# Side-chain changes in a minibinder against a GIY-YIG domain protein

The target is a GIY-YIG domain-containing protein from Alphaproteobacteria: MREPEWLAKAEQIARCFRATTKNQRGALHSVYVVLLHDPAKAGRWGLYVGQTSRDPDWRFDQHKTGYKASGAVKRFGVRLLPHLVDHLNPMMQWESLEIEAALANALHDGGVAWVEGGH

The starting design is a 91-residue minibinder: NKREKFKEVIKEVQKKVDEAYKKLLKEVKKKGELSIEMRMEFGIAIANILREQFEKKGLEHDGKLRLKAIRKFFKLLSKYLKEAEKVAKSQ

Predicted complex (target, then binder):
Amino acid sequence: MREPEWLAKAEQIARCFRATTKNQRGALHSVYVVLLHDPAKAGRWGLYVGQTSRDPDWRFDQHKTGYKASGAVKRFGVRLLPHLVDHLNPMMQWESLEIEAALANALHDGGVAWVEGGH
Amino acid sequence: NKREKFKEVIKEVQKKVDEAYKKLLKEVKKKGELSIEMRMEFGIAIANILREQFEKKGLEHDGKLRLKAIRKFFKLLSKYLKEAEKVAKSQ
């Protein structure tokens, strides 16, 4: 209910993307997006873009425990936004790395002020 | 034929993005500012232009060409927004 209205706009940007290697043999990687919230900074909202060879739900839980974690996701991660990227997954590792970076850049360039990950 | 269709897509996307940029600049001069809402509306316009032009040429399922165009035009977006900000400040 209090999540930012611009999430719908972020979804439109993400849905521009397509994965060439989606569902190919050996395609085991997923791109995922995490909603970030820092309540201390006037309720600032952001997005983290990552890729993983694991289930994104499992990877999110791993972040929250701190093991091999992004500090941003550990501290500020609220939930996954699977609907932004489900149409891309699974894909080959090389493409997940390219889409991870390009999506993070597109979200930031498209007006999302706080974007983490993408590398 | 696929390469020629892609060149046509890039050409048409460039044209429509430039048209959208002209509209953005007109709004910036009228309001004397470049708000966060104006930035995001321009970003969405570019995303929609890309989607529409790829669909028109039957390339909507080509992820590699789509990614190439996304990188190109979102980099251009960043450049245009920096230019628009300078125009806003000169008002």

The target site combines two helical stretches, Trp6 to Cys16 and Glu98 to Gly110, with the loops after them, which carry Phe17, Arg18, Thr20, Gly111 and Val112. The binder meets this surface with its second and third helices. Every structure and binding verdict here is a prediction from a modeled interface, with nothing measured.

Each variant is built on and compared with the current lead, initially the starting design. Changed residues always belong to the binder, and their contact partners to the target.

## 1. I36Q

Ile36, in helix 2, has no steady contact with the target. With I36Q, the binder is predicted to bind better, and this becomes the current lead. Gln36 hydrogen-bonds to the backbone of target Gly111, which an isoleucine side chain cannot do, and that probably explains the gain.

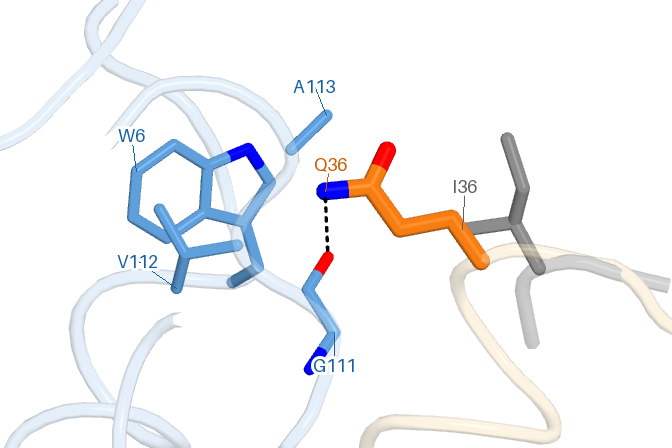
I36Q near target Trp6, Gly111 and Val112, with the old side chain gray, the new one orange and target residues blue. Dashes in these pictures mark polar contacts in a single prediction; only those that persist from model to model count as bonds in the text.

## 2. R71K

Arg71, in helix 3, forms a salt bridge with target Glu98. R71K is expected to leave binding about the same, so the lead stays. Lysine keeps the bridge, suggesting that either positive side chain serves in this background, although binder Met40 loses contact with target Val112.

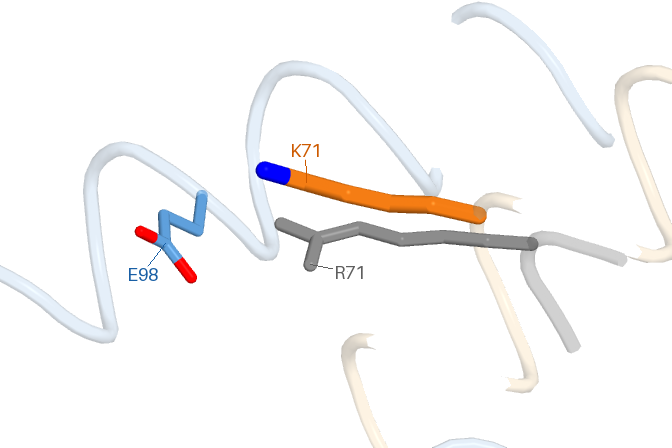
R71K beside target Glu98.

## 3. R51N and L77G

Arg51 in helix 2 has no steady partner, while Leu77 in helix 3 rests against target Asp109. The double variant is predicted to outperform the current lead, and both changes carry forward. Asn51 now touches target Cys16, and Gly77 gives up the Asp109 contact. The new packing may help, but neither change can be credited alone.

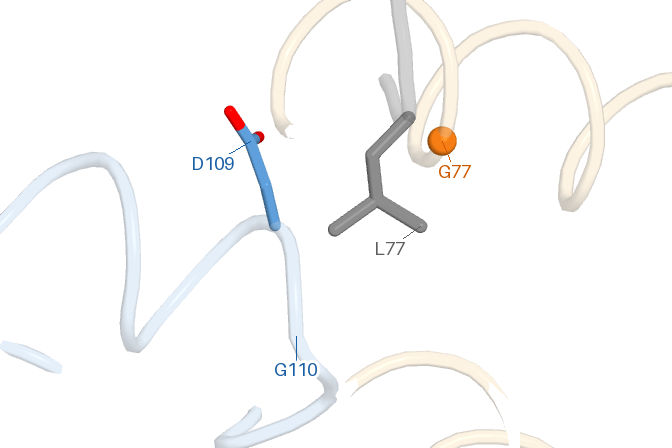
L77G near target Asp109 and Gly110.

## 4. M40R and N51E

In helix 2, Met40 nestles among target Trp6, Lys9, Ala10, Gly111 and Val112, and Asn51 touches Cys16. With M40R and N51E, the modeled grip is about the same, and neither is kept. Arg40 retains only Trp6 and Gly111, Glu51 forms a salt bridge with target Arg18, and binder Ala47 leaves Cys16. The new charge pair may offset the lost packing.

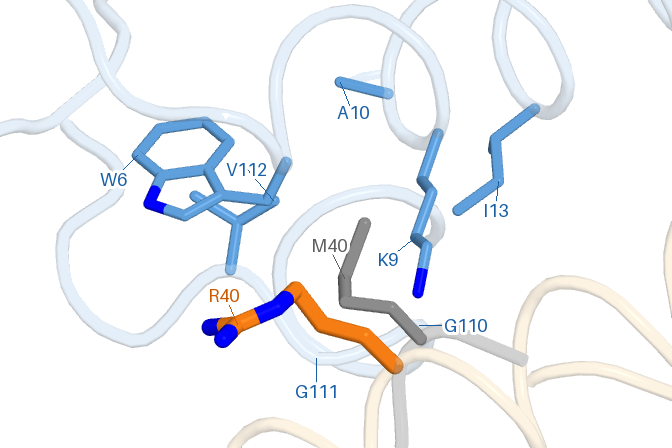
M40R among target Trp6, Lys9, Ala10, Gly111 and Val112.

## 5. R66W

Arg66, in helix 3, hydrogen-bonds to the backbone of target Cys16 and lies against Arg18 despite their like charges. R66W gives a computed loss in affinity and is dropped. Tryptophan still touches Arg18 but loses the hydrogen bond. Some contacts appear elsewhere, while binder Leu67, Ile70 and Phe74 lose target Phe17, Cys16 and Ile13, respectively, so the bulky ring may unsettle helix 3.

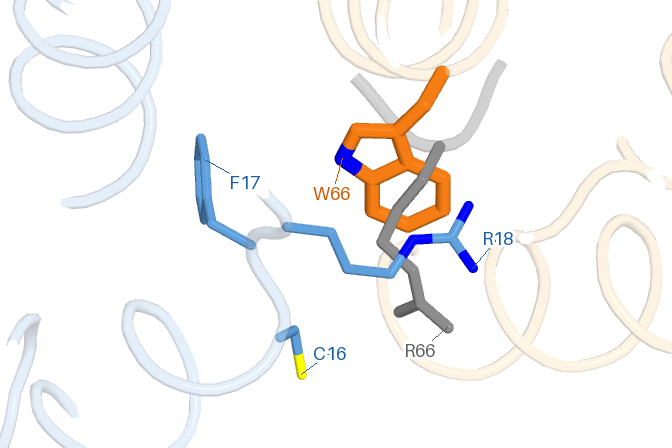
R66W beside target Cys16, Phe17 and Arg18.

## 6. A47V and F74K

Ala47 in helix 2 touches target Cys16, and Phe74 in helix 3 sits against Ile13, Ala106 and Asp109. This variant shows greatly reduced predicted binding and is discarded. No reliable bound arrangement emerges. Putting a charge into a largely nonpolar patch is a plausible cause, but crowding by valine could also contribute.

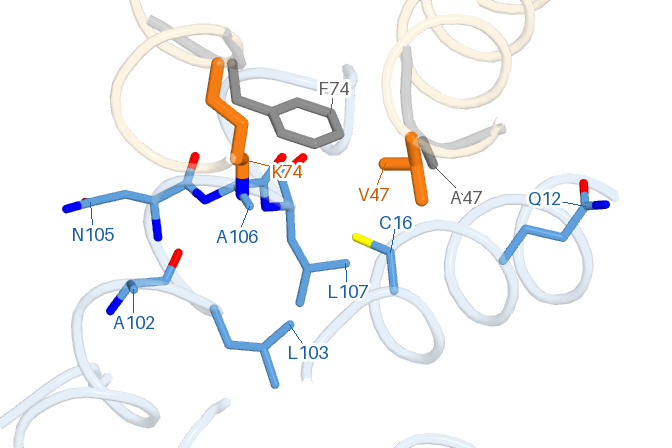
F74K and A47V laid onto the earlier design's pose, near target Gln12, Cys16, Ala102 and Ala106.

## 7. R66Q

Arg66 bonds to the target's Cys16 backbone and leans on Arg18. If R66Q is made, the binder is predicted to bind about equally well, so arginine stays. Glutamine keeps the Arg18 packing without the hydrogen bond or the charge repulsion. Those two effects may cancel, or the bond may matter little.

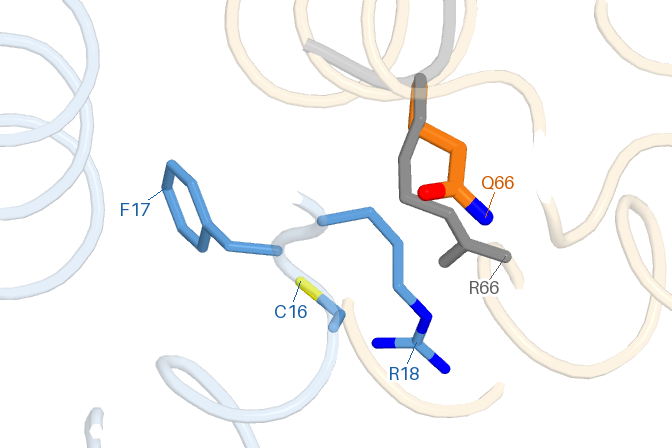
R66Q beside target Cys16, Phe17 and Arg18.

## 8. M40S

Met40 spans target Trp6, Lys9 and Ala10 and the loop at Gly111 and Val112. There is reason to expect much weaker binding with M40S, which is rejected. Serine reaches only Lys9. Since arginine is tolerated here alongside N51E, the likely requirement is enough length to reach Trp6 and the loop.

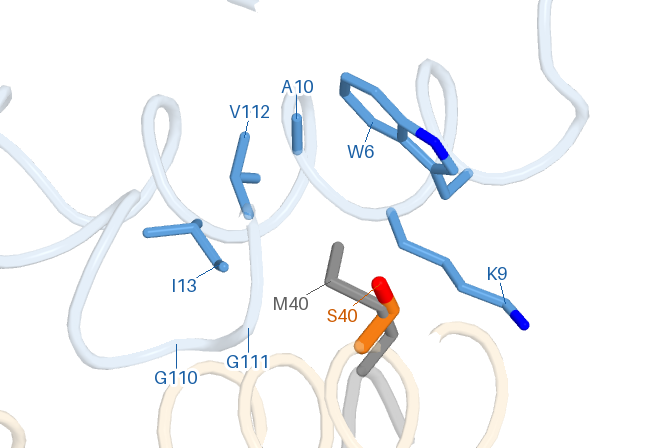
M40S among target Trp6, Lys9, Ala10, Gly111 and Val112.

## 9. D62L

Asp62 lies in a binder loop without a steady target contact. In the model, D62L performs better than the current lead and replaces it. Leucine has no steady partner either, so the contacts do not explain the gain.

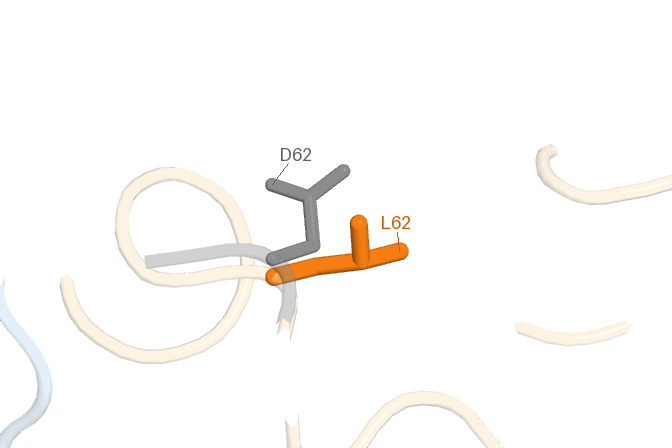
D62L, with no target residue close enough to draw.

## 10. N48E

Asn48, in helix 2, only grazes target Gln12. With N48E, the predicted grip is far worse, and asparagine stays. Glu48 gains a hydrogen bond to Gln12, while binder Ala47 loses target Ile13. The bond may not repay the lost packing and the cost of drawing a charge out of water.

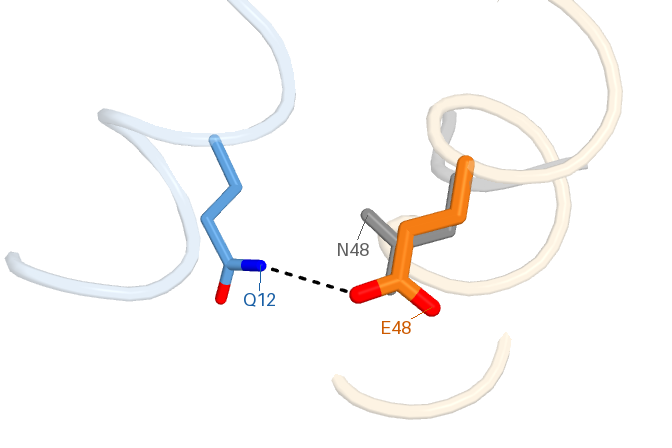
N48E beside target Gln12.

## 11. R71K

In the current lead, Arg71 only brushes target Glu98 and Ala102. R71K here brings a large computed loss in affinity and is not kept. Lysine rests on Ala102 with no salt bridge, which hardly explains so large a drop. The same change is neutral in variant 2, before R51N, L77G and D62L, so its effect may depend on the background.

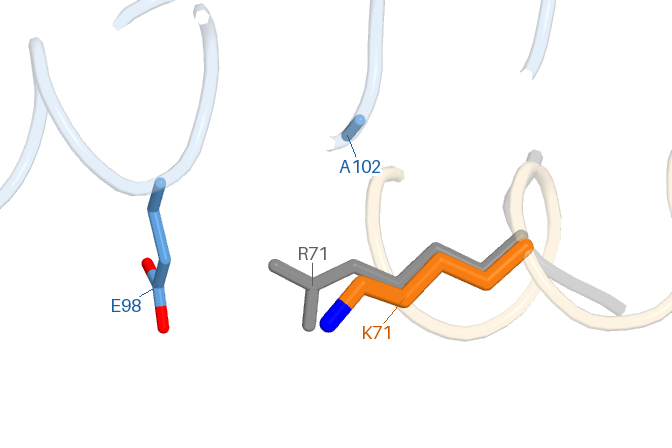
R71K near target Glu98 and Ala102.

## 12. F74I

Phe74 contacts target Ile13, Ala106, Asp109 and Gly110. The F74I variant shows sharply reduced binding in the prediction and is set aside. The binder cannot be placed with confidence. Isoleucine is also hydrophobic, so the ring's reach and flat shape probably matter.

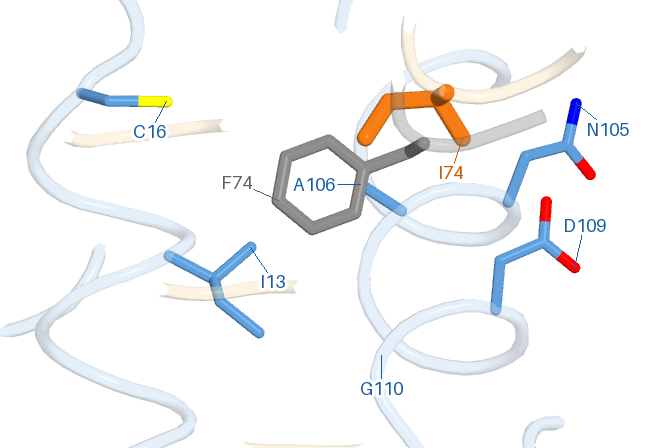
F74I near target Ile13, Ala106, Asp109 and Gly110.

## 13. L67E

Leu67, in helix 3, lies against target Phe17 and Ala102. If L67E is made, the binder is expected to bind far worse, so leucine remains. The model finds no dependable pose, plausibly because a carboxylate is poorly suited to these nonpolar neighbors.

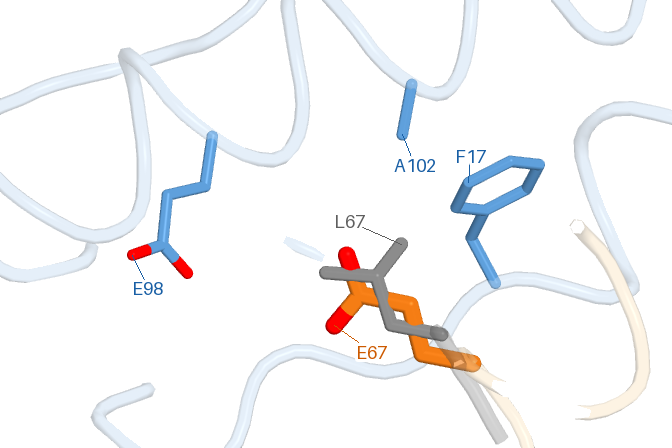
L67E near target Phe17, Glu98 and Ala102.

## 14. S78G

Ser78, in helix 3, touches and hydrogen-bonds to target Asp109. There is reason to expect much stronger binding with S78G, which becomes the current lead. Gly78 makes a backbone-to-backbone hydrogen bond with Asp109. Binder Gln36 and Arg39 gain contacts with target Trp6 and Gly111, while binder Lys64 and Leu67 lose target Trp94 and Ala102. Removing the side chain seems to let this end of the binder settle closer.

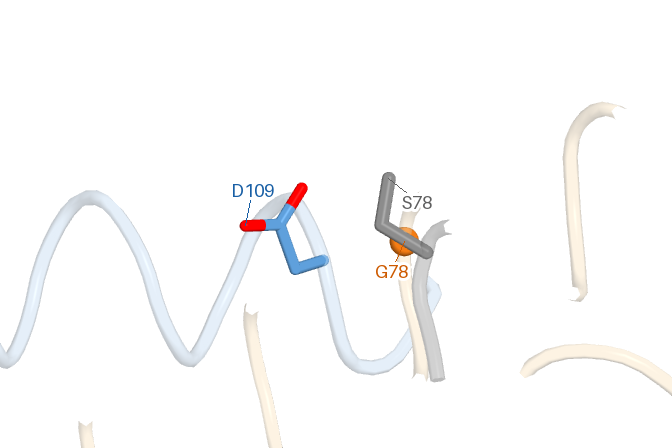
S78G beside target Asp109.

## 15. R66N

Arg66 still meets the target's Cys16 backbone and Arg18. R66N is predicted to perform worse than the current lead and is dropped. Asparagine loses the hydrogen bond and scarcely reaches Arg18. Binder Lys64 and Arg71 gain contacts, but Gln36, Arg39 and Met40 each give up some packing. Given glutamine's earlier tie, asparagine is probably too short.

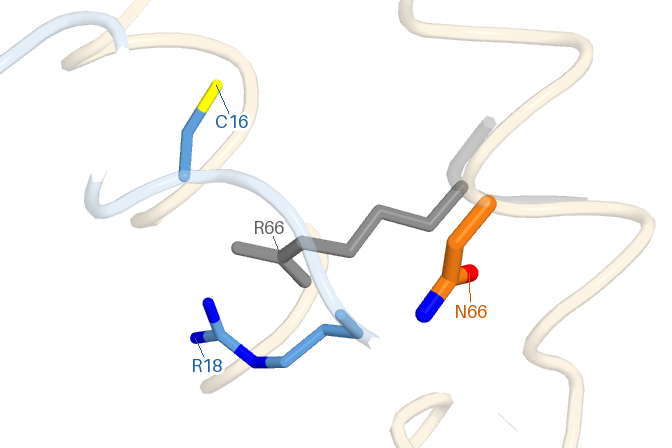
R66N beside target Cys16 and Arg18.

## 16. F74D

Phe74 bridges target Ile13 and the helix bearing Ala106, Asp109 and Gly110. With F74D, the modeled grip is far worse, and the lead stands. No trustworthy complex results. Aspartate removes the ring and could repel Asp109, though the similar results with isoleucine and the lysine-containing pair point to the missing ring.

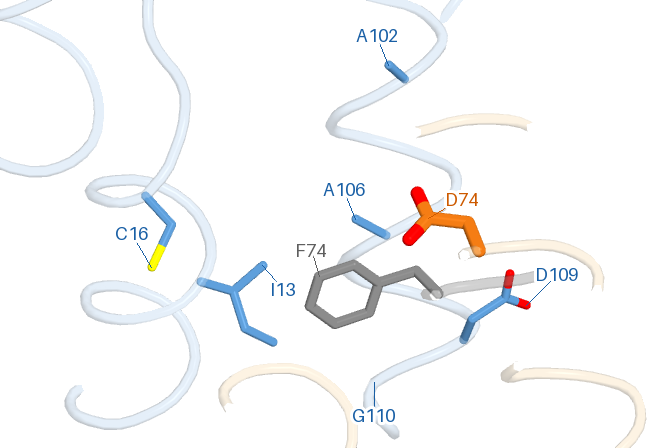
F74D near target Ile13, Ala106, Asp109 and Gly110.

## 17. G63Q

Gly63, at the start of helix 3, lightly touches target Thr20. G63Q yields a predicted loss in affinity and is not adopted. Yet glutamine lies against Thr20 and hydrogen-bonds to target Glu95 and the Arg18 backbone. These added contacts do not explain the loss; perhaps the local backbone favors glycine.

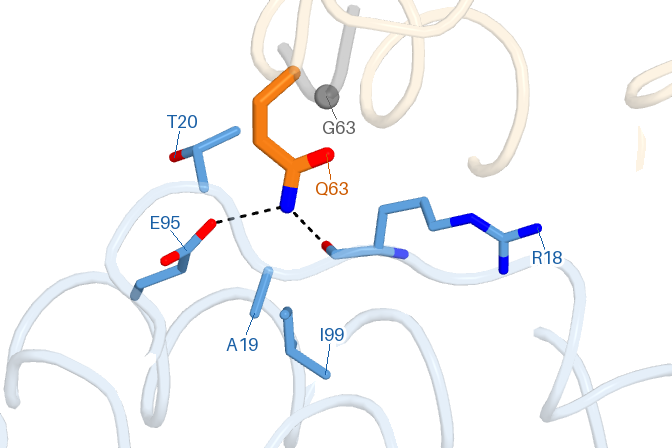
G63Q near target Arg18, Thr20 and Glu95.

## 18. G78H

Gly78 bonds through its backbone to that of target Asp109. The G78H variant shows much lower predicted binding, so glycine stays. Histidine touches Asp109, but the backbone bond disappears, as does binder Arg39's contact with target Gly111. Like serine, it probably obstructs a close approach.

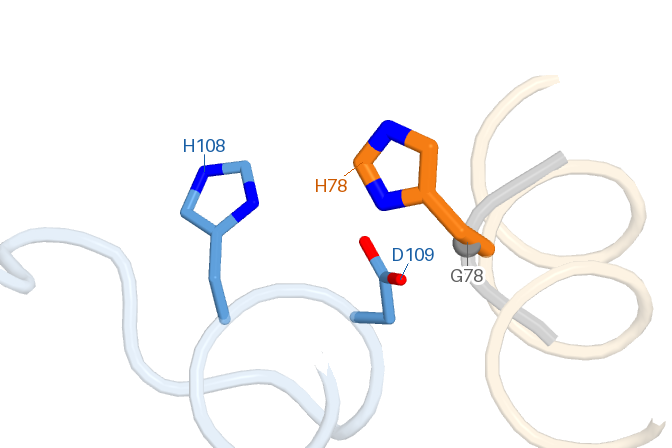
G78H beside target His108 and Asp109.

## 19. R39N and R66W

Arg39 in helix 2 rests on target Gly111, while Arg66 engages Cys16 and Arg18. With both changes, the binder is predicted to bind worse, and neither is kept. Asn39 only skims target Gly110, and Trp66 keeps both the Cys16 backbone bond and the Arg18 packing. Binder Phe54, Lys64 and Phe74 gain packing, while Gln36, Glu41 and Ala47 lose some. R66W alone is unfavorable in variant 5, so its bulk may contribute, but the share of R39N is unknown.

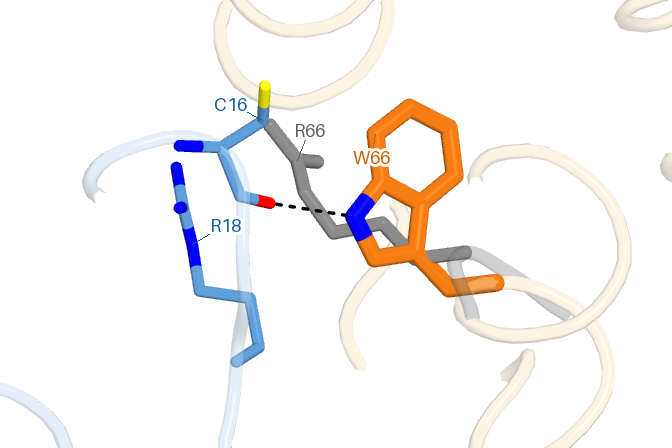
R66W beside target Cys16 and Arg18.

## What this target wants from a binder

The best design overall is variant 14, carrying I36Q, R51N, D62L, L77G and S78G: NKREKFKEVIKEVQKKVDEAYKKLLKEVKKKGELSQEMRMEFGIAIANILNEQFEKKGLEHLGKLRLKAIRKFFKLGGKYLKEAEKVAKSQ

It is predicted to bind far better than the start, and its interface is modeled with confidence.

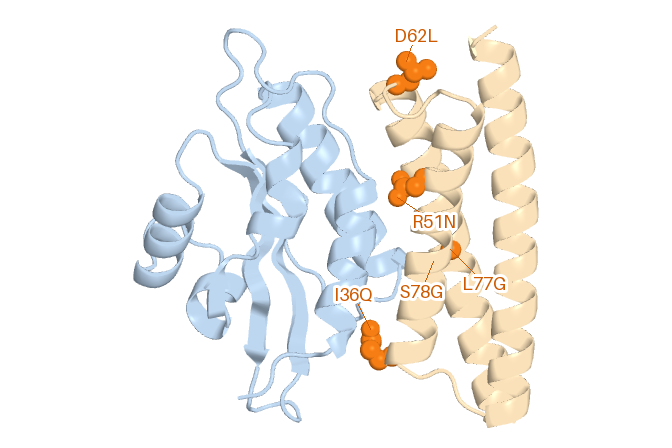
The final complex, with the target pale blue, the binder pale orange and side chains that differ from the start as orange spheres.

The predictions favor a nonpolar core on the binder: an aromatic Phe74 against target Ile13 and Ala106, a hydrophobic Leu67 on Phe17, and a long Met40 between Trp6 and the Gly111 loop. Binder Ile44, Ala47, Asn51 and Ile70 add packing and Glu41 pairs with target Lys9, though none of these is tested alone.

Around that core, they favor glutamine at binder position 36 to bond with the target backbone, glycine at 78 for a close approach to target Asp109, and a long, flexible arginine or glutamine at 66. They also prefer binder Leu62, Gly63 and, in the later background, Arg71, for reasons the contacts leave unclear.

The predictions argue against replacing the ring at 74, a short side chain at 40, negative charge at 48 or 67, bulk at 78, and tryptophan or asparagine at 66. As N48E and G63Q suggest, an extra hydrogen bond does not by itself improve predicted binding.